User: A cysteine sits in a loop at this site, just ahead of a helix. It belongs to a glutaredoxin domain-containing protein from Tissierellia, possibly shown as a single domain, and the binder is a nanobody.

Target: MISKKVVFGSKLCPDCIVMKNELDKRNIKYLYLDITENLANLKKFLKFRENRAFDFAKENGSIGIPAMVINDGEKIIFSIEEFDKLNK

Starting nanobody: QVQLVESGGGVVQTGDSLMLSCTVSGHTFISYYMGWFRQTPRKQREFVAAIHSVVDYTIYGNSVKGRFTVSRDNAKNMVYLRMNSLKPEDTAVYFCAVARGYSDLVTRPKLYDYWGQGTQVTVSS

Structure prediction before any mutation:
Amino acid sequence: MISKKVVFGSKLCPDCIVMKNELDKRNIKYLYLDITENLANLKKFLKFRENRAFDFAKENGSIGIPAMVINDGEKIIFSIEEFDKLNK
Amino acid sequence: QVQLVESGGGVVQTGDSLMLSCTVSGHTFISYYMGWFRQTPRKQREFVAAIHSVVDYTIYGNSVKGRFTVSRDNAKNMVYLRMNSLKPEDTAVYFCAVARGYSDLVTRPKLYDYWGQGTQVTVSS
Repeated sequence: MISKKVVFGSKLCPDCIVMKNELDKRNIKYLYLDITENLANLKKFLKFRENRAFDFAKENGSIGIPAMVINDGEKIIFSIEEFDKLNK
Repeated sequence: QVQLVESGGGVVQTGDSLMLSCTVSGHTFISYYMGWFRQTPRKQREFVAAIHSVVDYTIYGNSVKGRFTVSRDNAKNMVYLRMNSLKPEDTAVYFCAVARGYSDLVTRPKLYDYWGQGTQVTVSS
């Protein structure tokens, strides 16, 4: 079964650029939503940002990107290293 | 495991330039930040500069903008801090550090997982 992957990021975010490039190298299917390009993307991100997975970001005043939301929030991860652990 | 070793500290005169080096080894991170911090005995650790490991992204503390330049040489596992127009206020122990992720938080020391032992820079008037 193919999992649904949405990556929230920004062109202004170096870590987001790296995650996008690494996923592309792996031929992973995902939807990329830049939260700084339009308010609709930001609004979708803020809805997911209520999830406990973002507690670290909320506690530290971070935006919390890049964020890969898998299967509408069943799992949320924040690095390519975390993605690789899931697919072992 | 991860090892950070600073070098290049010393005693210089006001207006001089100095370059600090940091050897960064023992990790497998793809995306991370290499940061420089400084500390005097009576003050909290102050952010100086940071550079991303992959993307051309640098950030500077307000007190050093225009005078200091951070750079890297990934082939040599090196990070550099060139300090121009040094002032007595720049006297401190300078630390290099590594953090993974969170580009909007790279100025915060608590998000750096690995630290060097520091190198002393003393600027005489």

How do they meet?

Expert: That cysteine is the target's Cys13. The nanobody's CDR1 and CDR2 loops cover neighbouring target residues Pro14, Asp15 and Val18, while CDR3 reaches target Phe56, Asn60 and Ser62. Numbering is sequential along each chain, without an antibody scheme. All structures and binding effects here are computed, not measured. Each candidate carries swaps in the binder and is compared with the reference, the best design so far.

User: What about Ser31Leu in CDR1 with Val55Met in CDR2? The serine hydrogen-bonds to target Asp15 and touches Val18; the valine lies against target Pro14 and Ile17.

Expert: This candidate ranks far worse, so the start remains the reference. No reliable pose emerges. Leucine cannot supply serine's hydroxyl, a possible cause, though methionine may contribute.

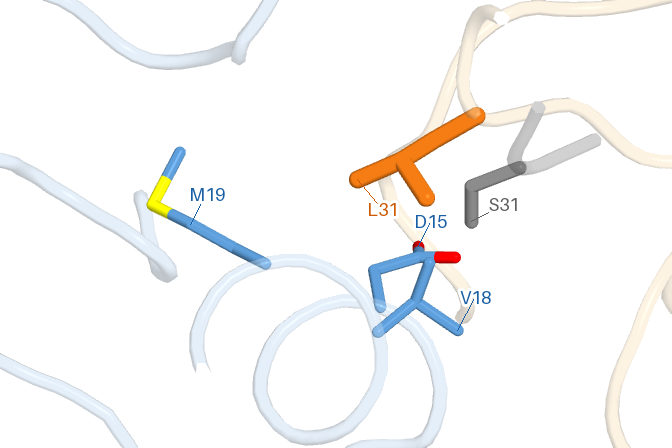
Ser31Leu by target Asp15, Val18 and Met19, with the old side chain gray, the new orange and target residues blue. The close-ups each come from a single predicted structure, whose polar contacts are dashed; a bond that most other predictions lack is treated as absent in the text.

User: In CDR3, Asp104 hydrogen-bonds to target Ser62 and the Ile63 backbone, and Arg108 to the target's Asn60 backbone. How do Asp104Thr and Arg108His fare?

Expert: Predicted affinity is much lower, and the binder's placement is uncertain. Threonine lacks the carboxylate and histidine lacks arginine's reach, so either might break those bonds.

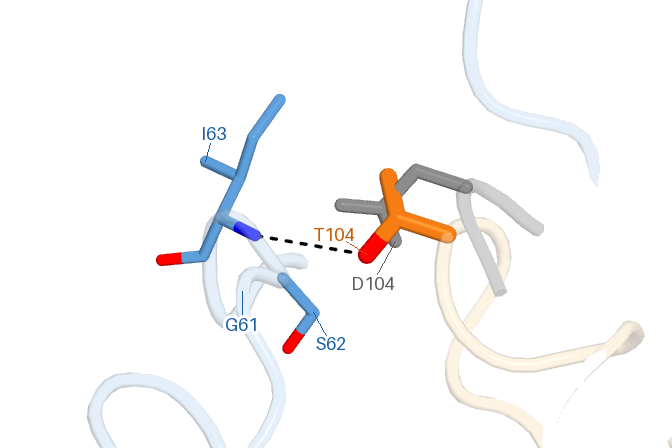
Asp104Thr beside target Gly61, Ser62 and Ile63.

User: And His52Leu, Tyr102Phe and Leu105His? His52, in CDR2, touches target Pro14 and hydrogen-bonds to Asp15. In CDR3, Tyr102 meets target Phe56 and bonds to Asp15 through its backbone, while Leu105 rests on target Asn60 and Ser62.

Expert: Together they rank far worse. With no trustworthy pose, the contacts cannot identify a cause.

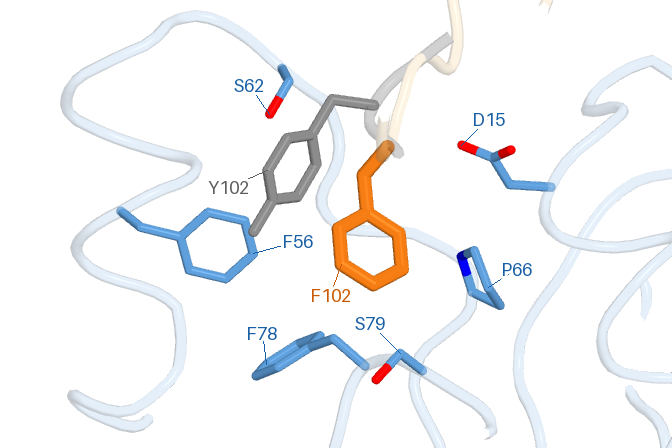
Tyr102Phe with target residues including Asp15, Phe56 and Phe78.

User: Ser103Met comes with Leu111Phe, both in CDR3. The serine touches target Pro14, and the leucine has no lasting contact.

Expert: The pair ranks better and becomes the reference. Met103 covers target Cys13 and Pro14, its backbone bonding to Asp15, and Phe111 settles against target Phe56 and Asn60. Both plausibly bury more nonpolar surface, though their shares are unknown.

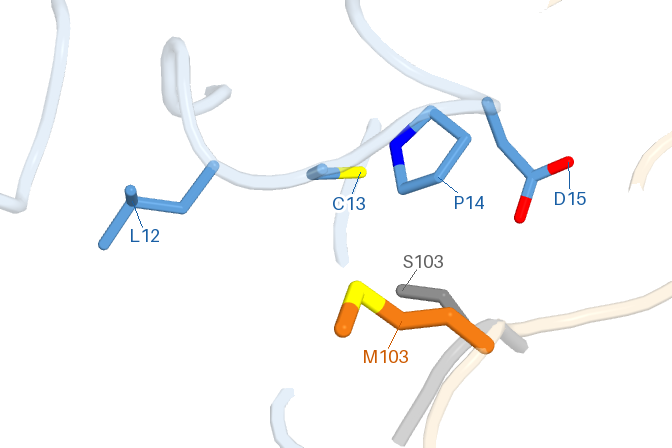
Ser103Met near target Leu12, Cys13, Pro14 and Asp15.

User: What of Asp104Tyr and Leu105Tyr? Asp104 holds target Ser62 and Ile63, and Leu105 now contacts target Phe56, Asn60 and Ser62.

Expert: Predicted affinity is far lower, so the reference stands. Tyr104 only grazes target Asn60, while Tyr105 lies on target Gly61 and Ser62, bonding to the Gly61 backbone. Binder Tyr33 loses its hydrogen bond to target Asp15, and Met103 leaves target Cys13. The bulky rings appear to shift the binder.

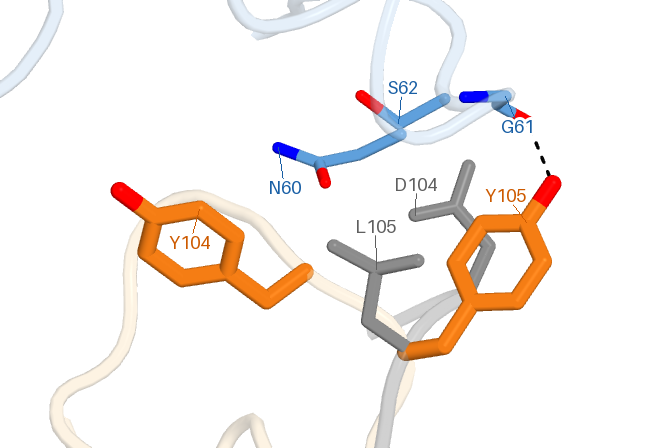
Asp104Tyr and Leu105Tyr by target Asn60, Gly61 and Ser62, with the old binder overlaid on the new pose.

User: Consider Phe29Met, Ser31Glu and Phe111Asn. Phe29, in CDR1, brushes target Glu81, Ser31 bonds to target Asp15, and Phe111 sits on target Phe56 and Asn60.

Expert: That ranks worse. Met29 still just skims target Glu81, Glu31 puts negative charge beside target Asp15, and Asn111 loses steady contact. Repulsion and lost aromatic packing are both likely costs.

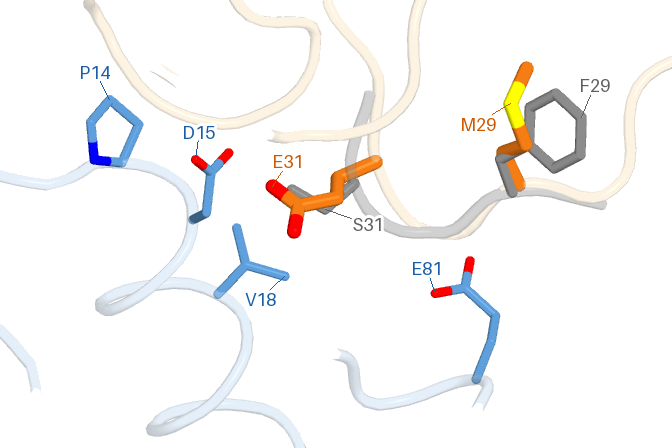
Ser31Glu and Phe29Met with target Pro14, Asp15, Val18 and Glu81.

User: Suppose Asp104Trp and Phe111Ser replace the aspartate bonded to target Ser62 and Ile63 and the ring on target Phe56.

Expert: The result is lower predicted affinity. Trp104 lies against target Ser62 and Ile63 without hydrogen bonds, and Ser111 makes no stable contact. Binder Met103 and Arg108 also lose their bonds to the target. Added bulk apparently does not make up for these losses.

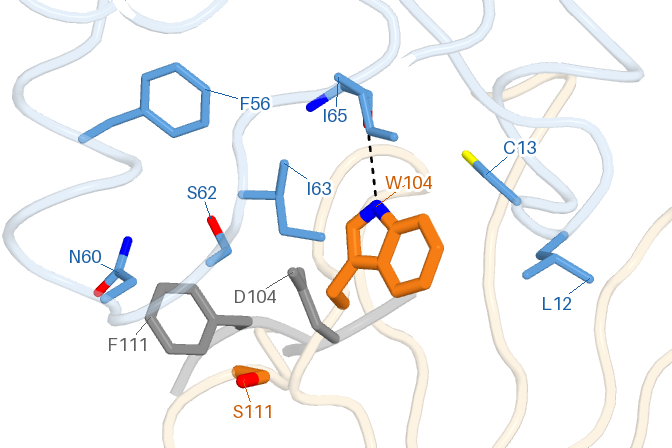
Asp104Trp and Phe111Ser with target residues including Phe56, Asn60, Ser62 and Ile63.

User: How about Ser31Leu, Lys110Thr and Phe111Met? Ser31 bonds to target Asp15, CDR3's Lys110 is marginally in touch with target Asn60, and Phe111 meets target Phe56 and Asn60.

Expert: It ranks much worse. Leu31 keeps target Val18 but loses Asp15, and neither Thr110 nor Met111 stays on the target. Being hydrophobic seems insufficient at 31 or 111.

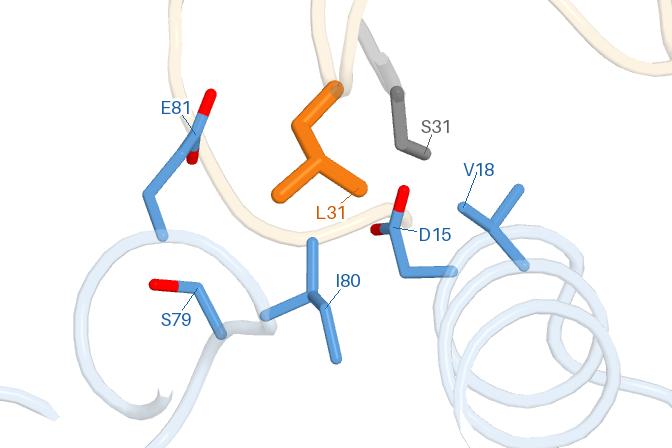
Ser31Leu with target residues including Asp15, Val18 and Glu81.

User: Ser31Met and Phe111Tyr again alter the partners of target Asp15 and Phe56. What happens?

Expert: Predicted affinity is far lower, with no dependable pose. Tyrosine keeps the ring, but methionine removes the hydroxyl at 31, so this does not show whether tyrosine alone is tolerated.

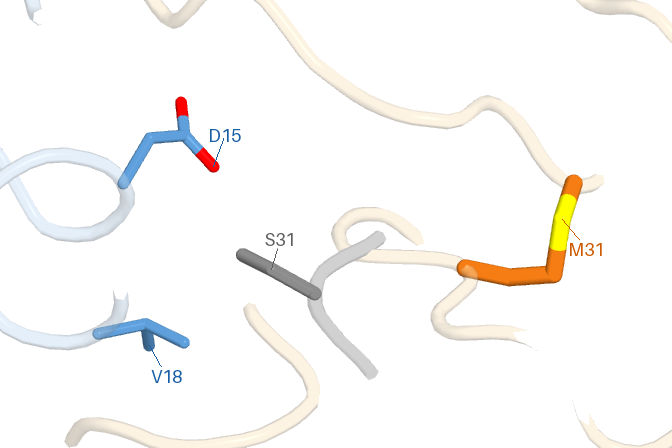
Ser31Met by target Asp15 and Val18, with the variant overlaid on the earlier pose.

User: Take Phe29Ile and Tyr102Gly. Phe29 scarcely reaches target Glu81, and Tyr102 now lies against target Phe56 and Phe78.

Expert: Predicted affinity is higher, making this the reference. Ile29 rests on target Glu81, and binder Ile30 gains target Val18. The Gly102 backbone bonds to target Asp15 as Met103's bond disappears. Closer CDR1 packing or a more flexible CDR3 may outweigh the missing ring.

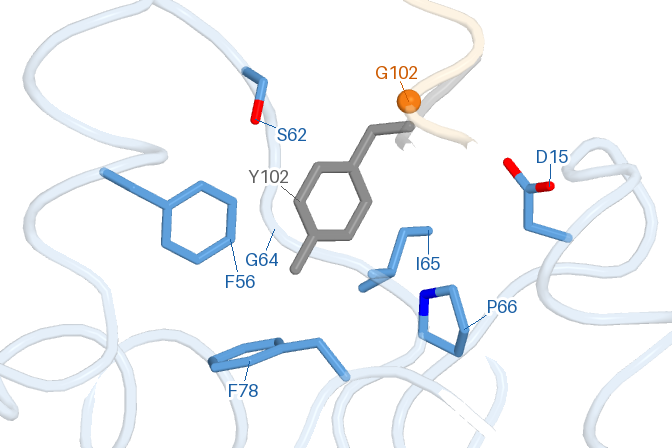
Tyr102Gly with target residues including Asp15, Phe56 and Phe78.

User: What do Tyr57Phe and Gly101Tyr do? Tyr57, in CDR2, leans on target Pro14, and Gly101, in CDR3, grazes target Asp15.

Expert: They rank far worse and are dropped. Phe57 keeps target Pro14, but Tyr101 finds no steady partner and binder Ile30 slips off target Val18. The added ring may fit poorly in this loop.

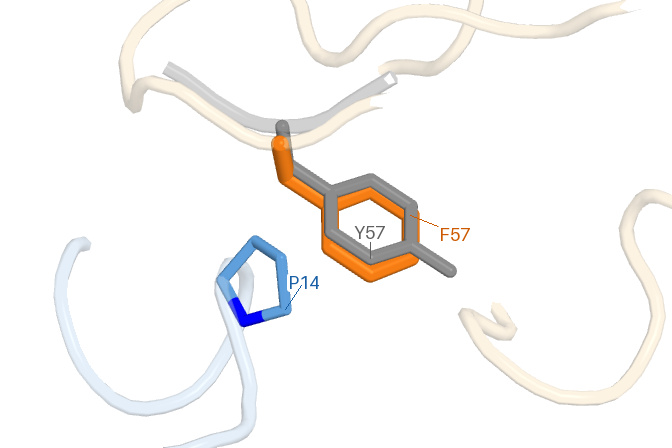
Tyr57Phe against target Pro14.

User: And Tyr57Phe, Ala99Asn and Gly101Tyr together? Tyr57 and Gly101 start from those same contacts, and CDR3's Ala99 has no steady one.

Expert: This combination ranks better and takes over as the reference. Phe57 stays on target Pro14, which binder Tyr33 also gains, and Tyr101 reaches target Phe56. The backbone bond to target Asp15 returns from Gly102 to Met103. Ala99Asn alone separates this from the previous candidate, yet has no steady target contact, so it may shape CDR3 to present the tyrosine.

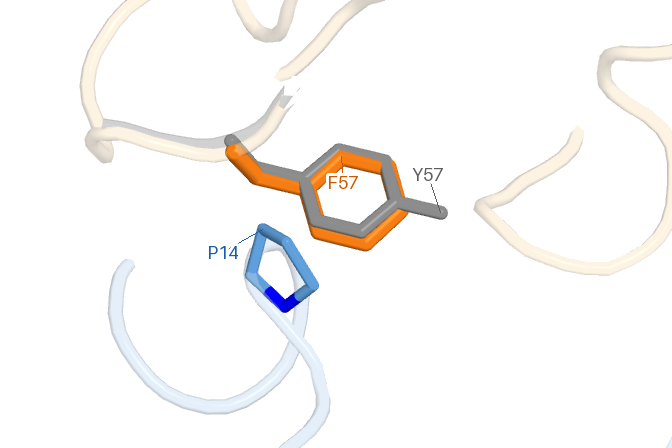
Tyr57Phe beside target Pro14.

User: Next are Ile30Val and Leu105Ile. Ile30, in CDR1, contacts target Val18 and Glu22 and bonds to Glu81 through its backbone; Leu105 spans target Phe56, Asn60 and Ser62.

Expert: Much lower predicted affinity leaves the reference unchanged. Val30 retains only the backbone bond, and Ile105 just brushes target Gly61. Binder Tyr33 loses target Asp15, and Met103 loses target Cys13. Side-chain length and branching probably matter, even among similar residues.

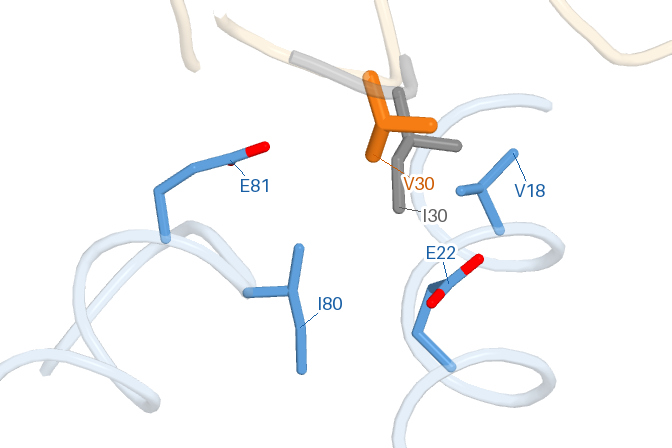
Ile30Val near target Val18, Glu22, Ile80 and Glu81.

User: What about Met34Val in CDR1 and Asp113Glu in CDR3? Neither old residue consistently touches the target.

Expert: The candidate ranks better and is the new reference. Neither new residue makes steady contact, so the interface does not explain the gain.

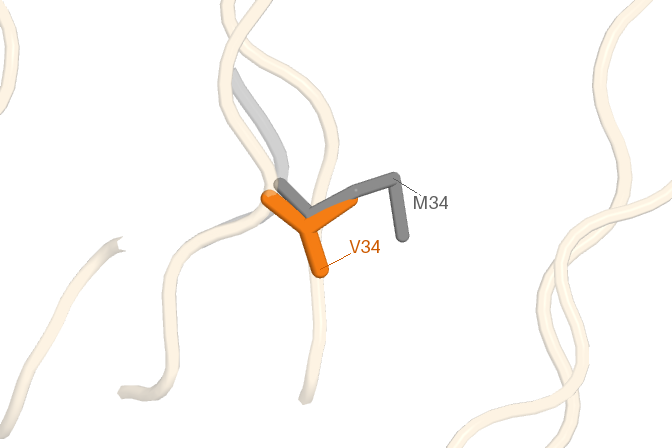
Met34Val, with no target residue near enough to draw.

User: How do Ser31Gly and Asp104Gly compare? Ser31 bonds to target Asp15, and Asp104 touches target Ser62 and bonds to the Ile63 backbone.

Expert: They rank far worse, and no pose is convincing. Glycine removes both hydrogen-bonding side chains, suggesting that merely making room is not enough.

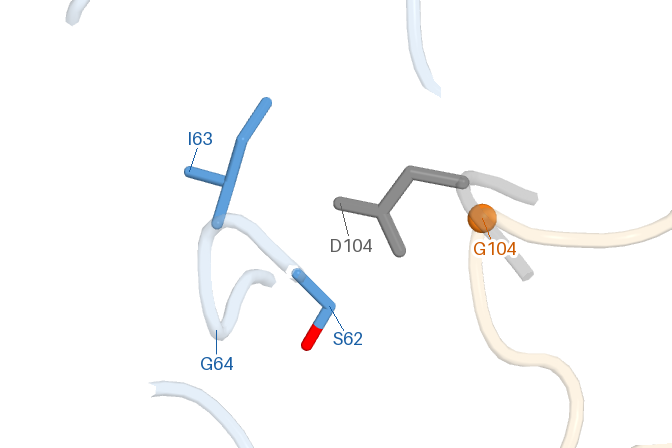
Asp104Gly by target Ser62, Ile63 and Gly64, with the variant overlaid on the earlier pose.

User: And Phe57Ser with Tyr101Gly, where the rings lie on target Pro14 and Phe56 respectively?

Expert: Predicted affinity is much lower, so the reference holds. Ser57 still touches target Pro14, but Gly101 loses Phe56. Binder His52 gains a hydrogen bond to target Asp15, while Tyr33 and Met103 lose theirs. One or both rings may brace this arrangement.

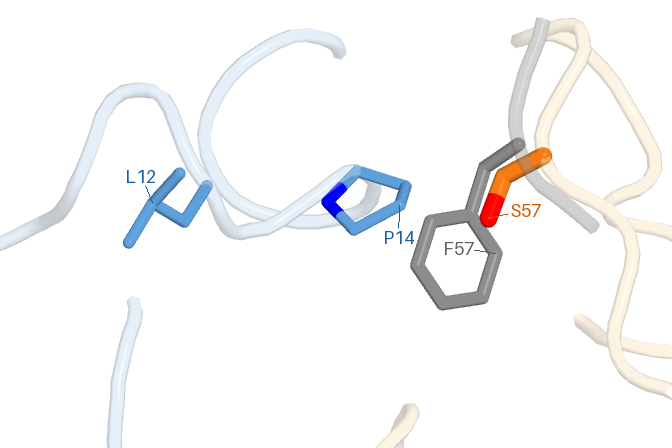
Phe57Ser near target Leu12 and Pro14.

User: Which design is best overall?

Expert: The one combining Phe29Ile, Met34Val, Tyr57Phe, Ala99Asn, Gly101Tyr, Tyr102Gly, Ser103Met, Leu111Phe and Asp113Glu. It ranks far better than the start, with a confidently predicted interface.

Its sequence: QVQLVESGGGVVQTGDSLMLSCTVSGHTIISYYVGWFRQTPRKQREFVAAIHSVVDFTIYGNSVKGRFTVSRDNAKNMVYLRMNSLKPEDTAVYFCAVNRYGMDLVTRPKFYEYWGQGTQVTVSS

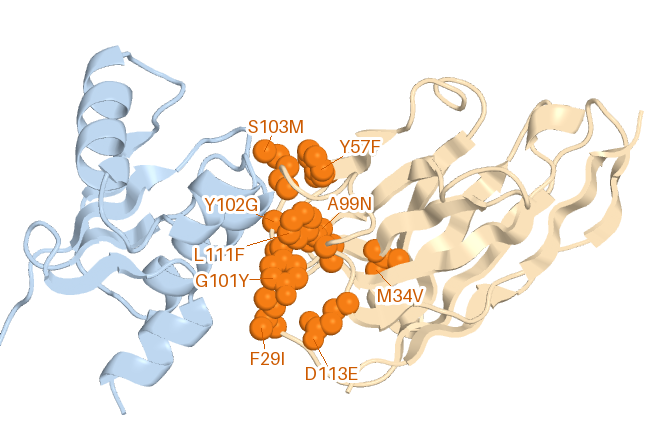
The final complex, target pale blue and binder pale orange, with side chains changed from the start as orange spheres.

User: What does this target want from a binder?

Expert: The predictions favor hydrogen bonds to target Asp15 from binder Ser31, Tyr33 and the Met103 backbone, and to the target's Ile63 and Asn60 backbones from Asp104 and Arg108. Around these they favor fitted nonpolar side chains: Met103 over target Cys13 and Pro14, Phe57 on target Pro14, and Ile29 and Ile30 toward target Glu81 and Val18. Target Phe56 suits binder Leu105, Phe111 and Tyr101, the last when accompanied by Asn99.

They disfavor negative charge beside target Asp15, large rings at binder 104, and replacing binder Ser31, Asp104, Leu105 or Phe111. Every candidate making such a replacement ranks worse, though always alongside other swaps, so each position's role remains an inference.